The target is a polyketide cyclase / dehydrase and lipid transport protein from Sphingobacterium, possibly a single domain of it.

Target sequence: MIYIKLYAVFTRYLWYMKKVHIAFETIIEASVEQVWTVLSDFDCYPEWSPTVKRFSEQPQVGQSVKVRLEQPGGMGITMKPKILKLEPLSEIRWRGILGIKGLFDGEHYFLLEPLGKGQTRFIQGEYFSGLLVPFFRNMIEGNTSKGFKLFNNALKERAEAYK

Starting nanobody, numbered sequentially along the chain: QVQLVESGGGSVQPGGSLRLSCVVSGYTNSRLYIGWFRQVPGKGLEWVSGIIREDGTTYYADSVKGRFTISQDNAKNTVYLQMNSLKPEDTAMYYCAAYVLNLRTGGMGDYWGKGTQVTVSS

This is the structural model for those sequences.
């Protein structure tokens, strides 16, 4: 009885261990309009972003675009995520895969929330899913998370410089 | 650069057996997942089986469980796929691939071999 319940919960828990979510919030002392102007100026990312370096073309919802990604201490990688959302003043979201769908997939997002008094709450996050999530967990919690924090700080500095 | 070379493909009758080999080279300070994938012309890639080389943990697609066995010989940097009870539906180009996590840098990537053909026909 208890063993049967625990086995069922344990099996479902093992399934959830193949999904990881990370998210990092930064309060930016700039209006949501000013933060969005920096975030949506995709051609200028190489000037300020330490991690999301370059888009091959202007992102459009429903289409894939090549994105050059780099992280601290590591080699970069070029992904071709599909753009899911591109909502002015609010959200950018895309989904990518490494190799084949279902092994290591990521849904990456940027969220903006106006806080008043010329402030914006900015959140960068990602949902990782697939069979290989446990294999990559240390990277996700380490260099990937460090990269998200560096991105957020760089966005903050650039957006605040346009006061 | 990580390189993978497959071998061992060929033609067999239904119910026959083949063993595929994948020789892996060109990595340092890394964790590796080695997977076998297959593709029928005009269809997408299908994941078949995989192994984490560091600890020997194995994975199988439902369609091959009980018929295929993945294994490794670390001294030879080789991963094997033993394919028993082969069916016509197993006919495909078989690829090995490495999903790599560099432990020094945290860098990651996926690397693919050129494939080996398996044909199962009466």
């Amino acid at each position: 009885m208890i063993y049967i319940k625990l086995y069922a919960v344990f099996t479902r828990y093992l399934w959830y261990m193949k999904k990881v979510h990370i998210a990092f919030e930064t309060i930016i002392e700039a209006s949501v309009e000013q933060v969005w102007t920096v975030l949506s100026d995709f051609d200028c990312y190489p000037e300020w972003s330490p991690t999301v370096k370059r888009f091959s073309e202007q992102p459009q919802v429903g289409q894939s675009v090549k994105v050059r990604l780099e992280q601290p201490g590591g080699m970069g990688i070029t992904m071709k995520p599909k753009i899911l959302k591109l909502e002015p003043l609010s959200e950018i979201r895309w989904r990518g895969i490494l190799g084949i769908k279902g092994l290591f997939d990521g849904e990456h997002y940027f969220l903006l929330e106006p806080l008043g008094k010329g402030q914006t709450r900015f959140i960068q996050g990602e949902y990782f899913s697939g069979l290989l999530v446990p294999f990559f967990r240390n990277m996700i919690e380490g260099n990937t998370s460090k990269g998200f924090k560096l991105f957020n700080n760089a966005l903050k500095e650039r957006a605040e410089a346009y006061k | 650069q990580v390189q993978l070379v497959e071998s061992g493909g060929g033609s067999v009758q239904p119910g026959g057996s083949l063993r595929l080999s994948c020789v892996v080279s060109g990595y340092t300070n890394s964790r590796l997942y080695i997977g076998w994938f297959r593709q029928v012309p005009g269809k997408g890639l299908e994941w078949v089986s995989g192994i984490i080389r560091e600890d020997g943990t194995t994975y199988y697609a439902d369609s091959v469980k009980g018929r295929f066995t993945i294994s490794q010989d670390n001294a030879k940097n080789t991963v094997y796929l033993q394919m028993n009870s082969l069916k016509p539906e197993d006919t495909a180009m078989y690829y090995c691939a490495a999903y790599v996590l560099n432990l020094r840098t945290g860098g990651m990537g996926d690397y693919w071999g050129k494939g080996t053909q398996v044909t199962v026909s009466s």

All structures and effects on binding described here come from computation, not experiment.

## Variant 1: positions 99 and 110

Tyr99His with Asp110Asn, both in CDR3, is predicted to weaken binding greatly relative to the starting design, our initial reference. No reliable pose emerges. In the reference, Tyr99 hydrogen-bonds to the backbone of target Leu98 and Ile100 and lies against Leu98, Leu103, Leu132 and Phe136, while Asp110 rests on target Leu98. A smaller, more polar histidine probably suits those hydrophobic surroundings poorly, although Asn110 may contribute.

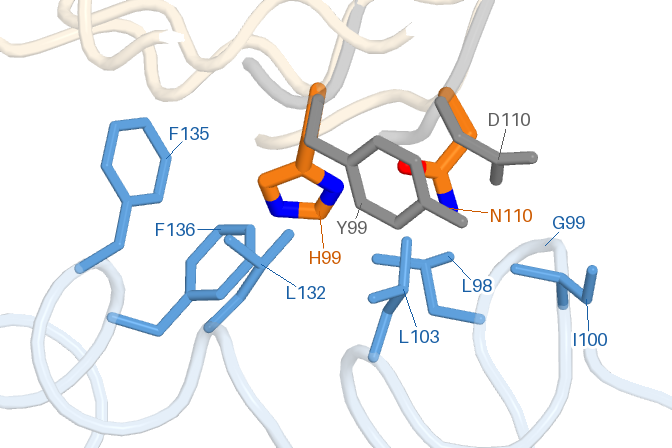
Tyr99His and Asp110Asn overlaid on the reference pose near target Leu98, Ile100, Leu103 and Phe136, with old side chains gray, new ones orange and target residues blue. Each close-up shows one of several predicted models, with close polar atoms joined by dashes; the text follows the consensus of the predictions, so the two can differ.

## Variant 2: positions 33 and 52

Combining Tyr33Val in CDR1 with Ile52Leu in CDR2 is far inferior by the score, and the complex cannot be placed with confidence. Both original residues touch target Phe135, and Tyr33 also covers Leu132. Valine would lack the ring's reach, and leucine shifts the branch point at 52, so either could loosen this patch.

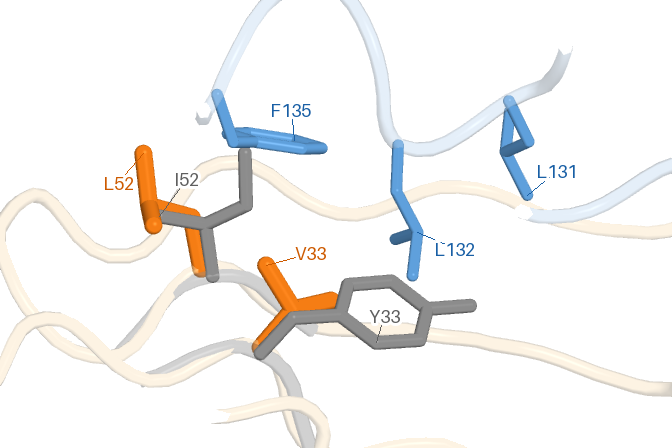
Tyr33Val and Ile52Leu beside target Leu131, Leu132 and Phe135.

## Variant 3: positions 32 and 59

Leu32Glu (CDR1) and Tyr59Phe (CDR2) are together predicted to be strongly deleterious, leaving no dependable pose. Leu32 only grazes target Phe135, and Tyr59 leans on target Leu131, as phenylalanine should also be able to do. The contacts explain little, though a charge at 32 might unsettle CDR1.

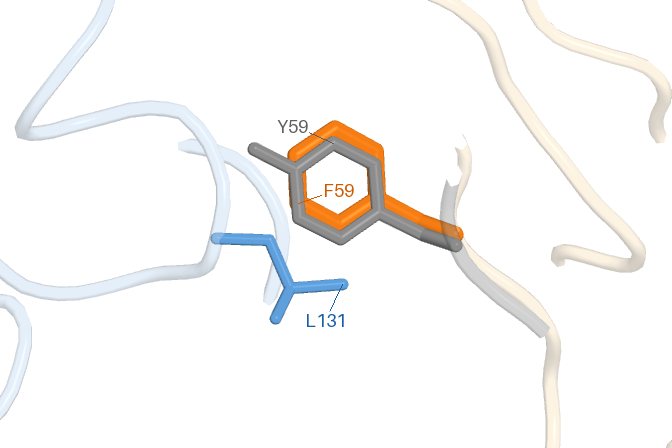
Tyr59Phe next to target Leu131.

## Variant 4: positions 102, 106 and 110

The CDR3 mutations Asn102Asp, Gly106Asn and Asp110Gln are predicted to strengthen binding, and this variant becomes the reference. Where Gly106 only brushed the target, Asn106 hydrogen-bonds to the backbone of target Asn138 and sits against Met139 and Asn143. Gln110 keeps the contact with target Leu98 without the charge, and position 102 makes no lasting contact either way.

The gain comes despite the binder's Tyr99 losing its bond to target Ile100, and its Leu101 losing contact with target Met139. Asn106 is a plausible contributor, but it is not tested alone.

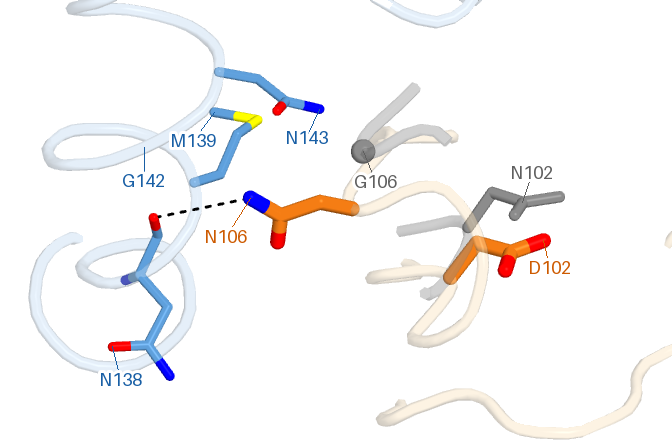
Gly106Asn and Asn102Asp with target Asn138, Met139, Gly142 and Asn143.

## Variant 5: positions 54 and 107

Adding Glu54Asp in CDR2 and Gly107Thr in CDR3 gives a variant far superior by the score, and both are carried forward. Neither acid at 54 engages the target consistently. Gly107 merely skimmed target Met75, whereas Thr107 settles against Gln71 and Gly74 in a target loop, and the binder's neighboring Met108 gains a backbone hydrogen bond to Gln71.

Framework Trp47 meanwhile comes away from target Leu103 and Leu131. I suspect threonine both fills a gap and steadies CDR3, though a contribution from Asp54 cannot be excluded.

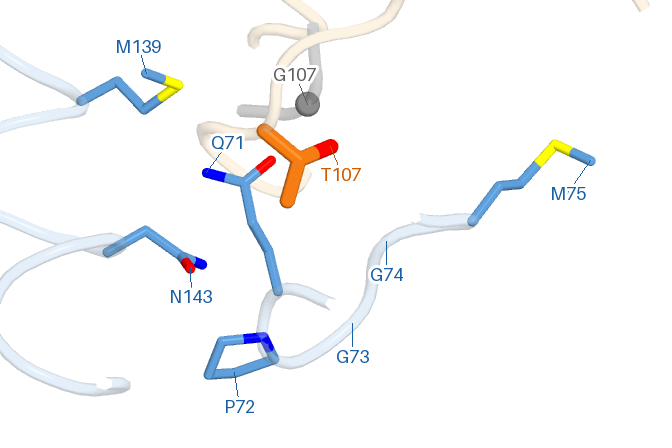
Gly107Thr beside the target stretch from Gln71 to Met75, with Met139 and Asn143.

## Variant 6: positions 106 and 111

With Asn106His and Tyr111Leu in CDR3, binding is predicted to weaken sharply. His106 loses the hydrogen bond to target Asn138 and retains only glancing contact with Asn138, Met139 and Asn143, suggesting that the ring fits less well than the compact amide. Position 111 stays off the interface, although losing its tyrosine could affect the loop's shape.

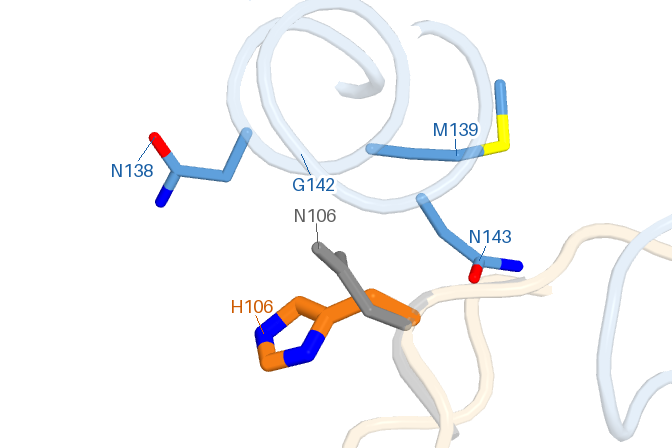
Asn106His facing target Asn138, Met139, Gly142 and Asn143.

## Variant 7: positions 31 and 101

Arg31Tyr in CDR1 plus Leu101Val in CDR3 is markedly inferior by the score, with no trustworthy pose. In the reference, Arg31 lies along target Phe135, and Leu101 touches both Phe135 and Phe136. Valine may be too short to span those helix residues, and tyrosine may not follow arginine's flexible path.

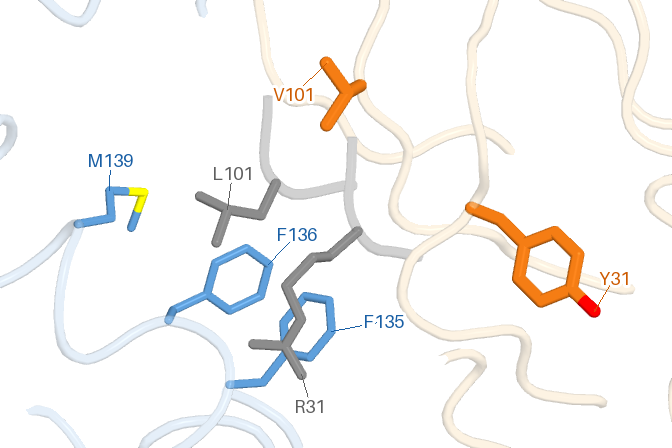
Leu101Val and Arg31Tyr overlaid on the reference pose near target Phe135, Phe136 and Met139.

## Variant 8: positions 33 and 101

The pair Tyr33Leu and Leu101Thr is predicted to be highly deleterious, and its position on the target is unresolved. Between them, the original side chains cover target Leu132, Phe135 and Phe136. The variant gives up a flat ring at 33 and puts a shorter, polar residue at 101, plausibly thinning the hydrophobic contact on both counts.

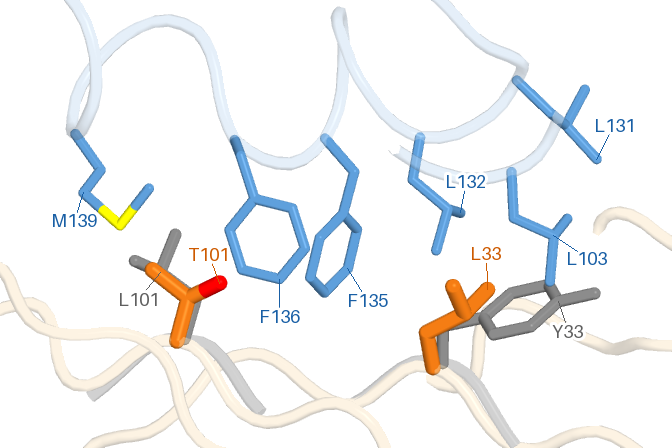
Tyr33Leu and Leu101Thr overlaid on the reference pose near target Leu132, Phe135 and Phe136.

## Variant 9: positions 33 and 110

Tyr33Phe together with Gln110Leu is predicted to be beneficial, making this the new reference. Phe33 keeps the contacts with target Leu132 and Phe135, so the hydroxyl appears dispensable. Leu110 offers target Leu98 a fully nonpolar partner in place of an amide. Either mutation could improve the hydrophobic match.

Elsewhere, the binder's Arg31 recovers a hydrogen bond to the target's Phe135 backbone, and its Trp47 returns to target Leu103 and Leu131. Binder Met108 loses its contact with target Leu98.

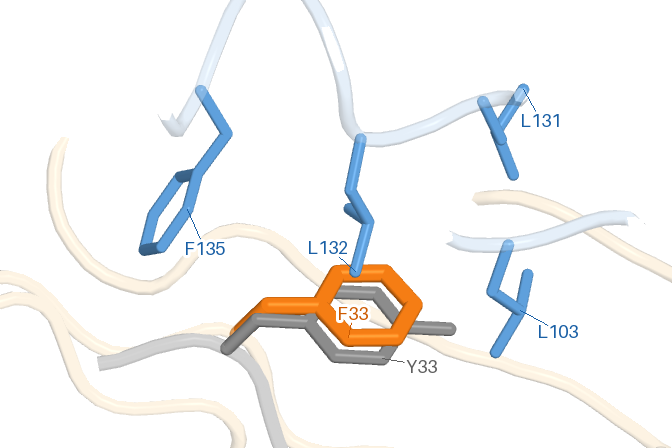
Tyr33Phe among target Leu103, Leu131, Leu132 and Phe135.

## Variant 10: positions 52 and 105

Ile52Val and Thr105Ser, each shedding a methyl group, are inferior by the score. Val52 still reaches target Phe135. Ser105, in CDR3, preserves the backbone hydrogen bond to target Asn143 but no longer touches Gly73. Threonine's methyl probably supplies that contact, though the smaller residue at 52 may also cost something.

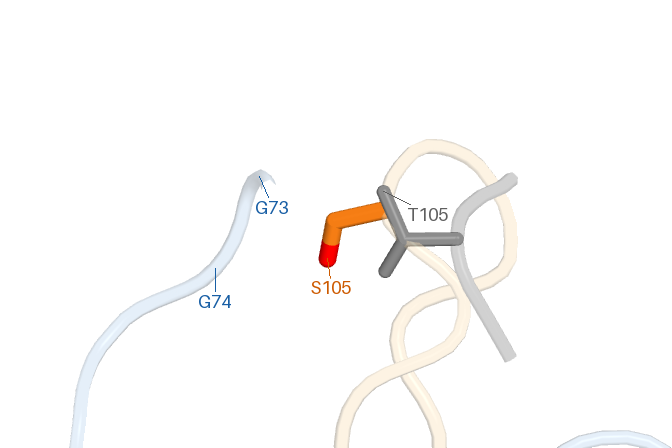
Thr105Ser near target Gly73 and Gly74.

## Variant 11: positions 101 and 105

Binding is predicted to weaken with Leu101Met and Thr105Ile. Met101 adds target Met139 to its contacts with Phe135 and Phe136. Ile105 keeps the backbone bond to target Asn143 but trades Gly73 for Met75, and binder Met108 picks up target Ile77.

However, Asn106 loses its hydrogen bond to target Asn138, and both Thr107's contact and Met108's backbone bond with target Gln71 disappear. The new side chains seem to win hydrophobic contacts by displacing the rest of CDR3.

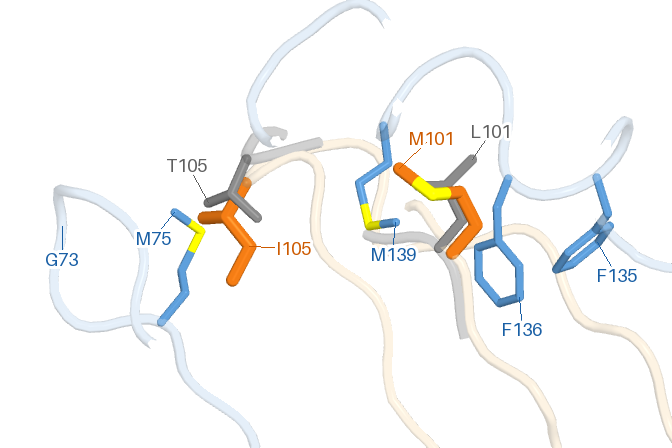
Leu101Met and Thr105Ile with target Gly73, Met75, Phe135, Phe136 and Met139.

## Variant 12: positions 31, 100 and 110

Introducing Arg31Phe, Val100Tyr and Leu110Tyr is predicted to weaken binding severely, and no convincing pose remains. Phenylalanine cannot reproduce an arginine side chain's hydrogen bond to the backbone of target Phe135. The binder's Val100, in CDR3, scarcely meets target Phe136, and Leu110 already rests on target Leu98, so large rings there may cause crowding.

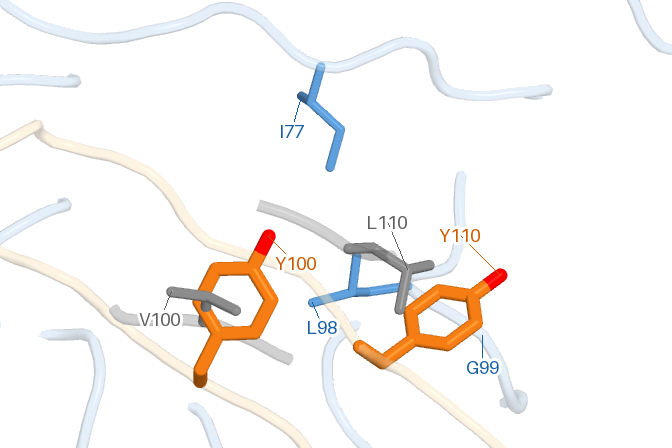
Leu110Tyr and Val100Tyr near target Ile77, Leu98 and Gly99.

## Variant 13: positions 31, 52 and 106

The combination of Arg31Leu, Ile52Phe and Asn106His is far inferior by the score, without a well-defined complex. It replaces the residues that hydrogen-bond to the backbone of target Phe135 and Asn138, and adds bulk where Ile52 meets Phe135. His106 also figured in variant 6, but neither case isolates it.

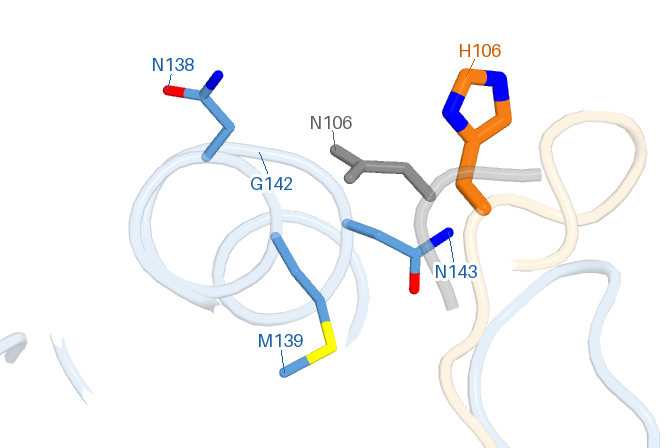
Asn106His overlaid on the reference pose near target Asn138, Met139 and Asn143.

## Variant 14: positions 32 and 110

Leu32Val with Leu110Ile is predicted to be strongly deleterious. Val32 still just grazes target Phe135, and Ile110 still meets target Leu98. Binder Met108 regains Leu98, while Thr105 loses its backbone bond to target Asn143. These modest shifts hardly account for so large a drop. Both new residues branch at the beta carbon, which may strain their loops.

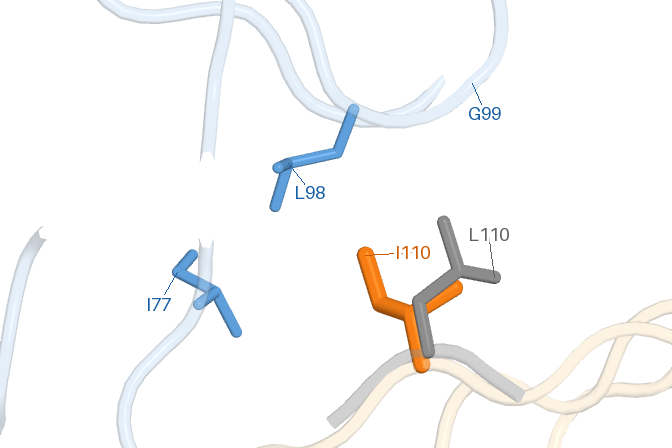
Leu110Ile beside target Ile77, Leu98 and Gly99.

## Variant 15: positions 108 and 110

Met108Ile and Leu110Thr make a variant inferior by the score. Ile108 keeps the backbone bond to target Gln71 and the contacts with Phe104, Phe136 and Met139, and adds Leu98, which Thr110 also touches. The losses appear at target Phe135, which parts from the binder's Phe33 and Leu101 and loses its hydrogen bond from Arg31. Perhaps the reshaped CDR3 tilts the nanobody away from that residue.

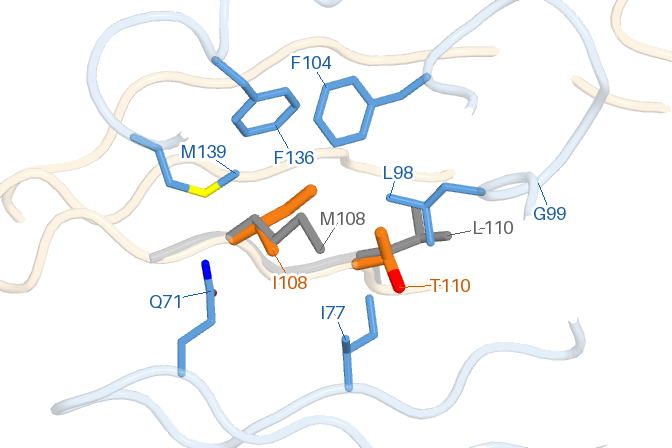
Met108Ile and Leu110Thr with target Gln71, Leu98, Phe104, Phe136 and Met139.

## Variant 16: positions 59, 105 and 110

A large weakening of binding is predicted for Tyr59Val, Thr105Asn and Leu110Ile. Val59 and Ile110 keep their target partners, Leu131 and Leu98. Asn105 hydrogen-bonds to the backbone of target Gly73, but gives up the snug contact there and the bond to Asn143. Binder Phe33 takes over target Leu103 from Trp47, and Met108 regains target Leu98. As in variant 14, Ile110 coincides with loss of the Asn143 bond, though the cause is uncertain.

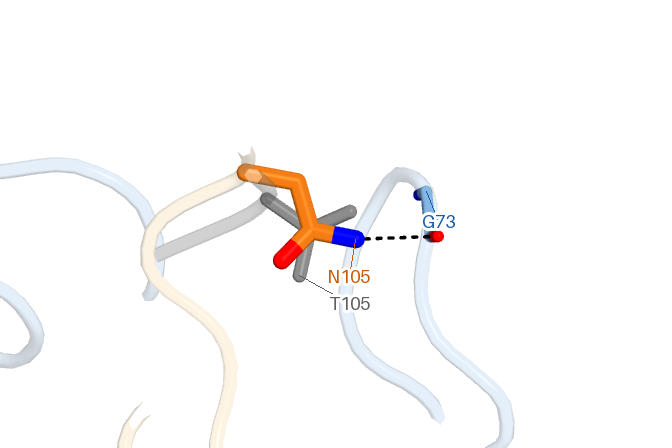
Thr105Asn next to target Gly73.

## Variant 17: positions 99 and 106

Tyr99Leu paired with Asn106Gly is predicted to be very deleterious and yields no reliable pose. Leucine is hydrophobic, but lacks tyrosine's hydroxyl for bonding to the target's Leu98 backbone and its broad face for Leu103, Leu132 and Phe136. Glycine removes the amide that engaged target Asn138. Since the starting design holds a pose with Gly106, Leu99 is the stronger suspect.

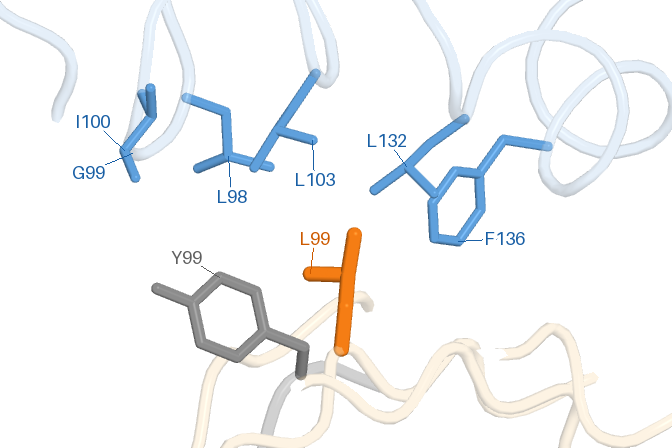
Tyr99Leu among target Leu98, Ile100, Leu103, Leu132 and Phe136.

## Variant 18: positions 31 and 99

Arg31Lys and Tyr99Leu are far inferior by the score, and the pose is again uncertain. Lysine keeps the charge but may not match arginine's reach to the backbone of target Phe135. Leu99 again removes the ring and hydroxyl beside target Leu98, and is the likelier cause given variant 17, though the two effects cannot be separated.

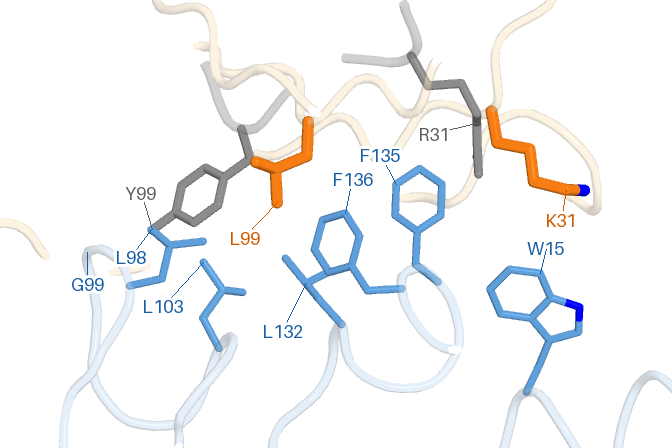
Tyr99Leu and Arg31Lys with target Leu98, Leu103, Leu132, Phe135 and Phe136.

## What the predictions favor

Variant 9 is the best design overall, far superior to the start by the score and with a confidently modelled interface. It carries Tyr33Phe, Glu54Asp, Asn102Asp, Gly106Asn, Gly107Thr and Asp110Leu.

Final nanobody: QVQLVESGGGSVQPGGSLRLSCVVSGYTNSRLFIGWFRQVPGKGLEWVSGIIRDDGTTYYADSVKGRFTISQDNAKNTVYLQMNSLKPEDTAMYYCAAYVLDLRTNTMGLYWGKGTQVTVSS

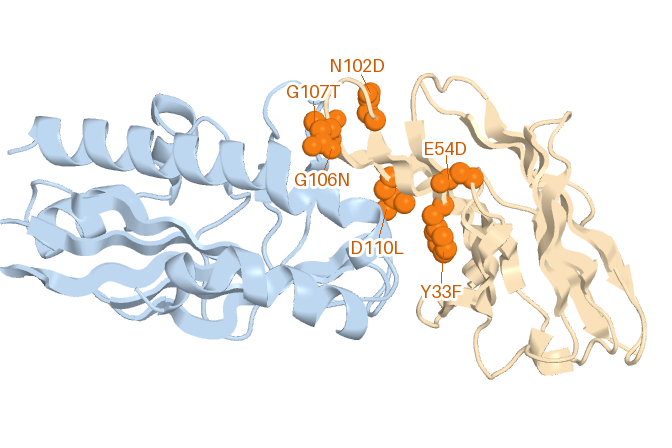
The final complex, with the target pale blue, the binder pale orange and side chains that differ from the start as orange spheres.

The predictions favor broad hydrophobic cover, secured by hydrogen bonds involving the backbone. At the center, the binder's Tyr99 supplies a ring and a hydrogen bond at target Leu98. Target Phe135 is best surrounded by Arg31, an aromatic residue at 33, Ile52 and Leu101. Flexible Met108 reaches target Phe104, Phe136 and Met139, and leucine at 110 suits target Leu98. Framework Phe37 and Trp47, with CDR2's Tyr59, extend the cover over target Ile100, Leu103 and Leu131.

At the more polar edge, compact side chains are preferred: threonines at 105 and 107 against the target's Gln71 to Gly74 loop, and asparagine at 106 against its Asn138 helix.

The changes to avoid are replacing Tyr99, Arg31 or Leu32, removing the ring at 33, shortening Leu101, and placing histidine at 106 or beta-branched residues at 110. Extra hydrophobic contact does not appear to pay when it displaces existing hydrogen bonds. Because every variant combines mutations, each of these single-position preferences remains an inference.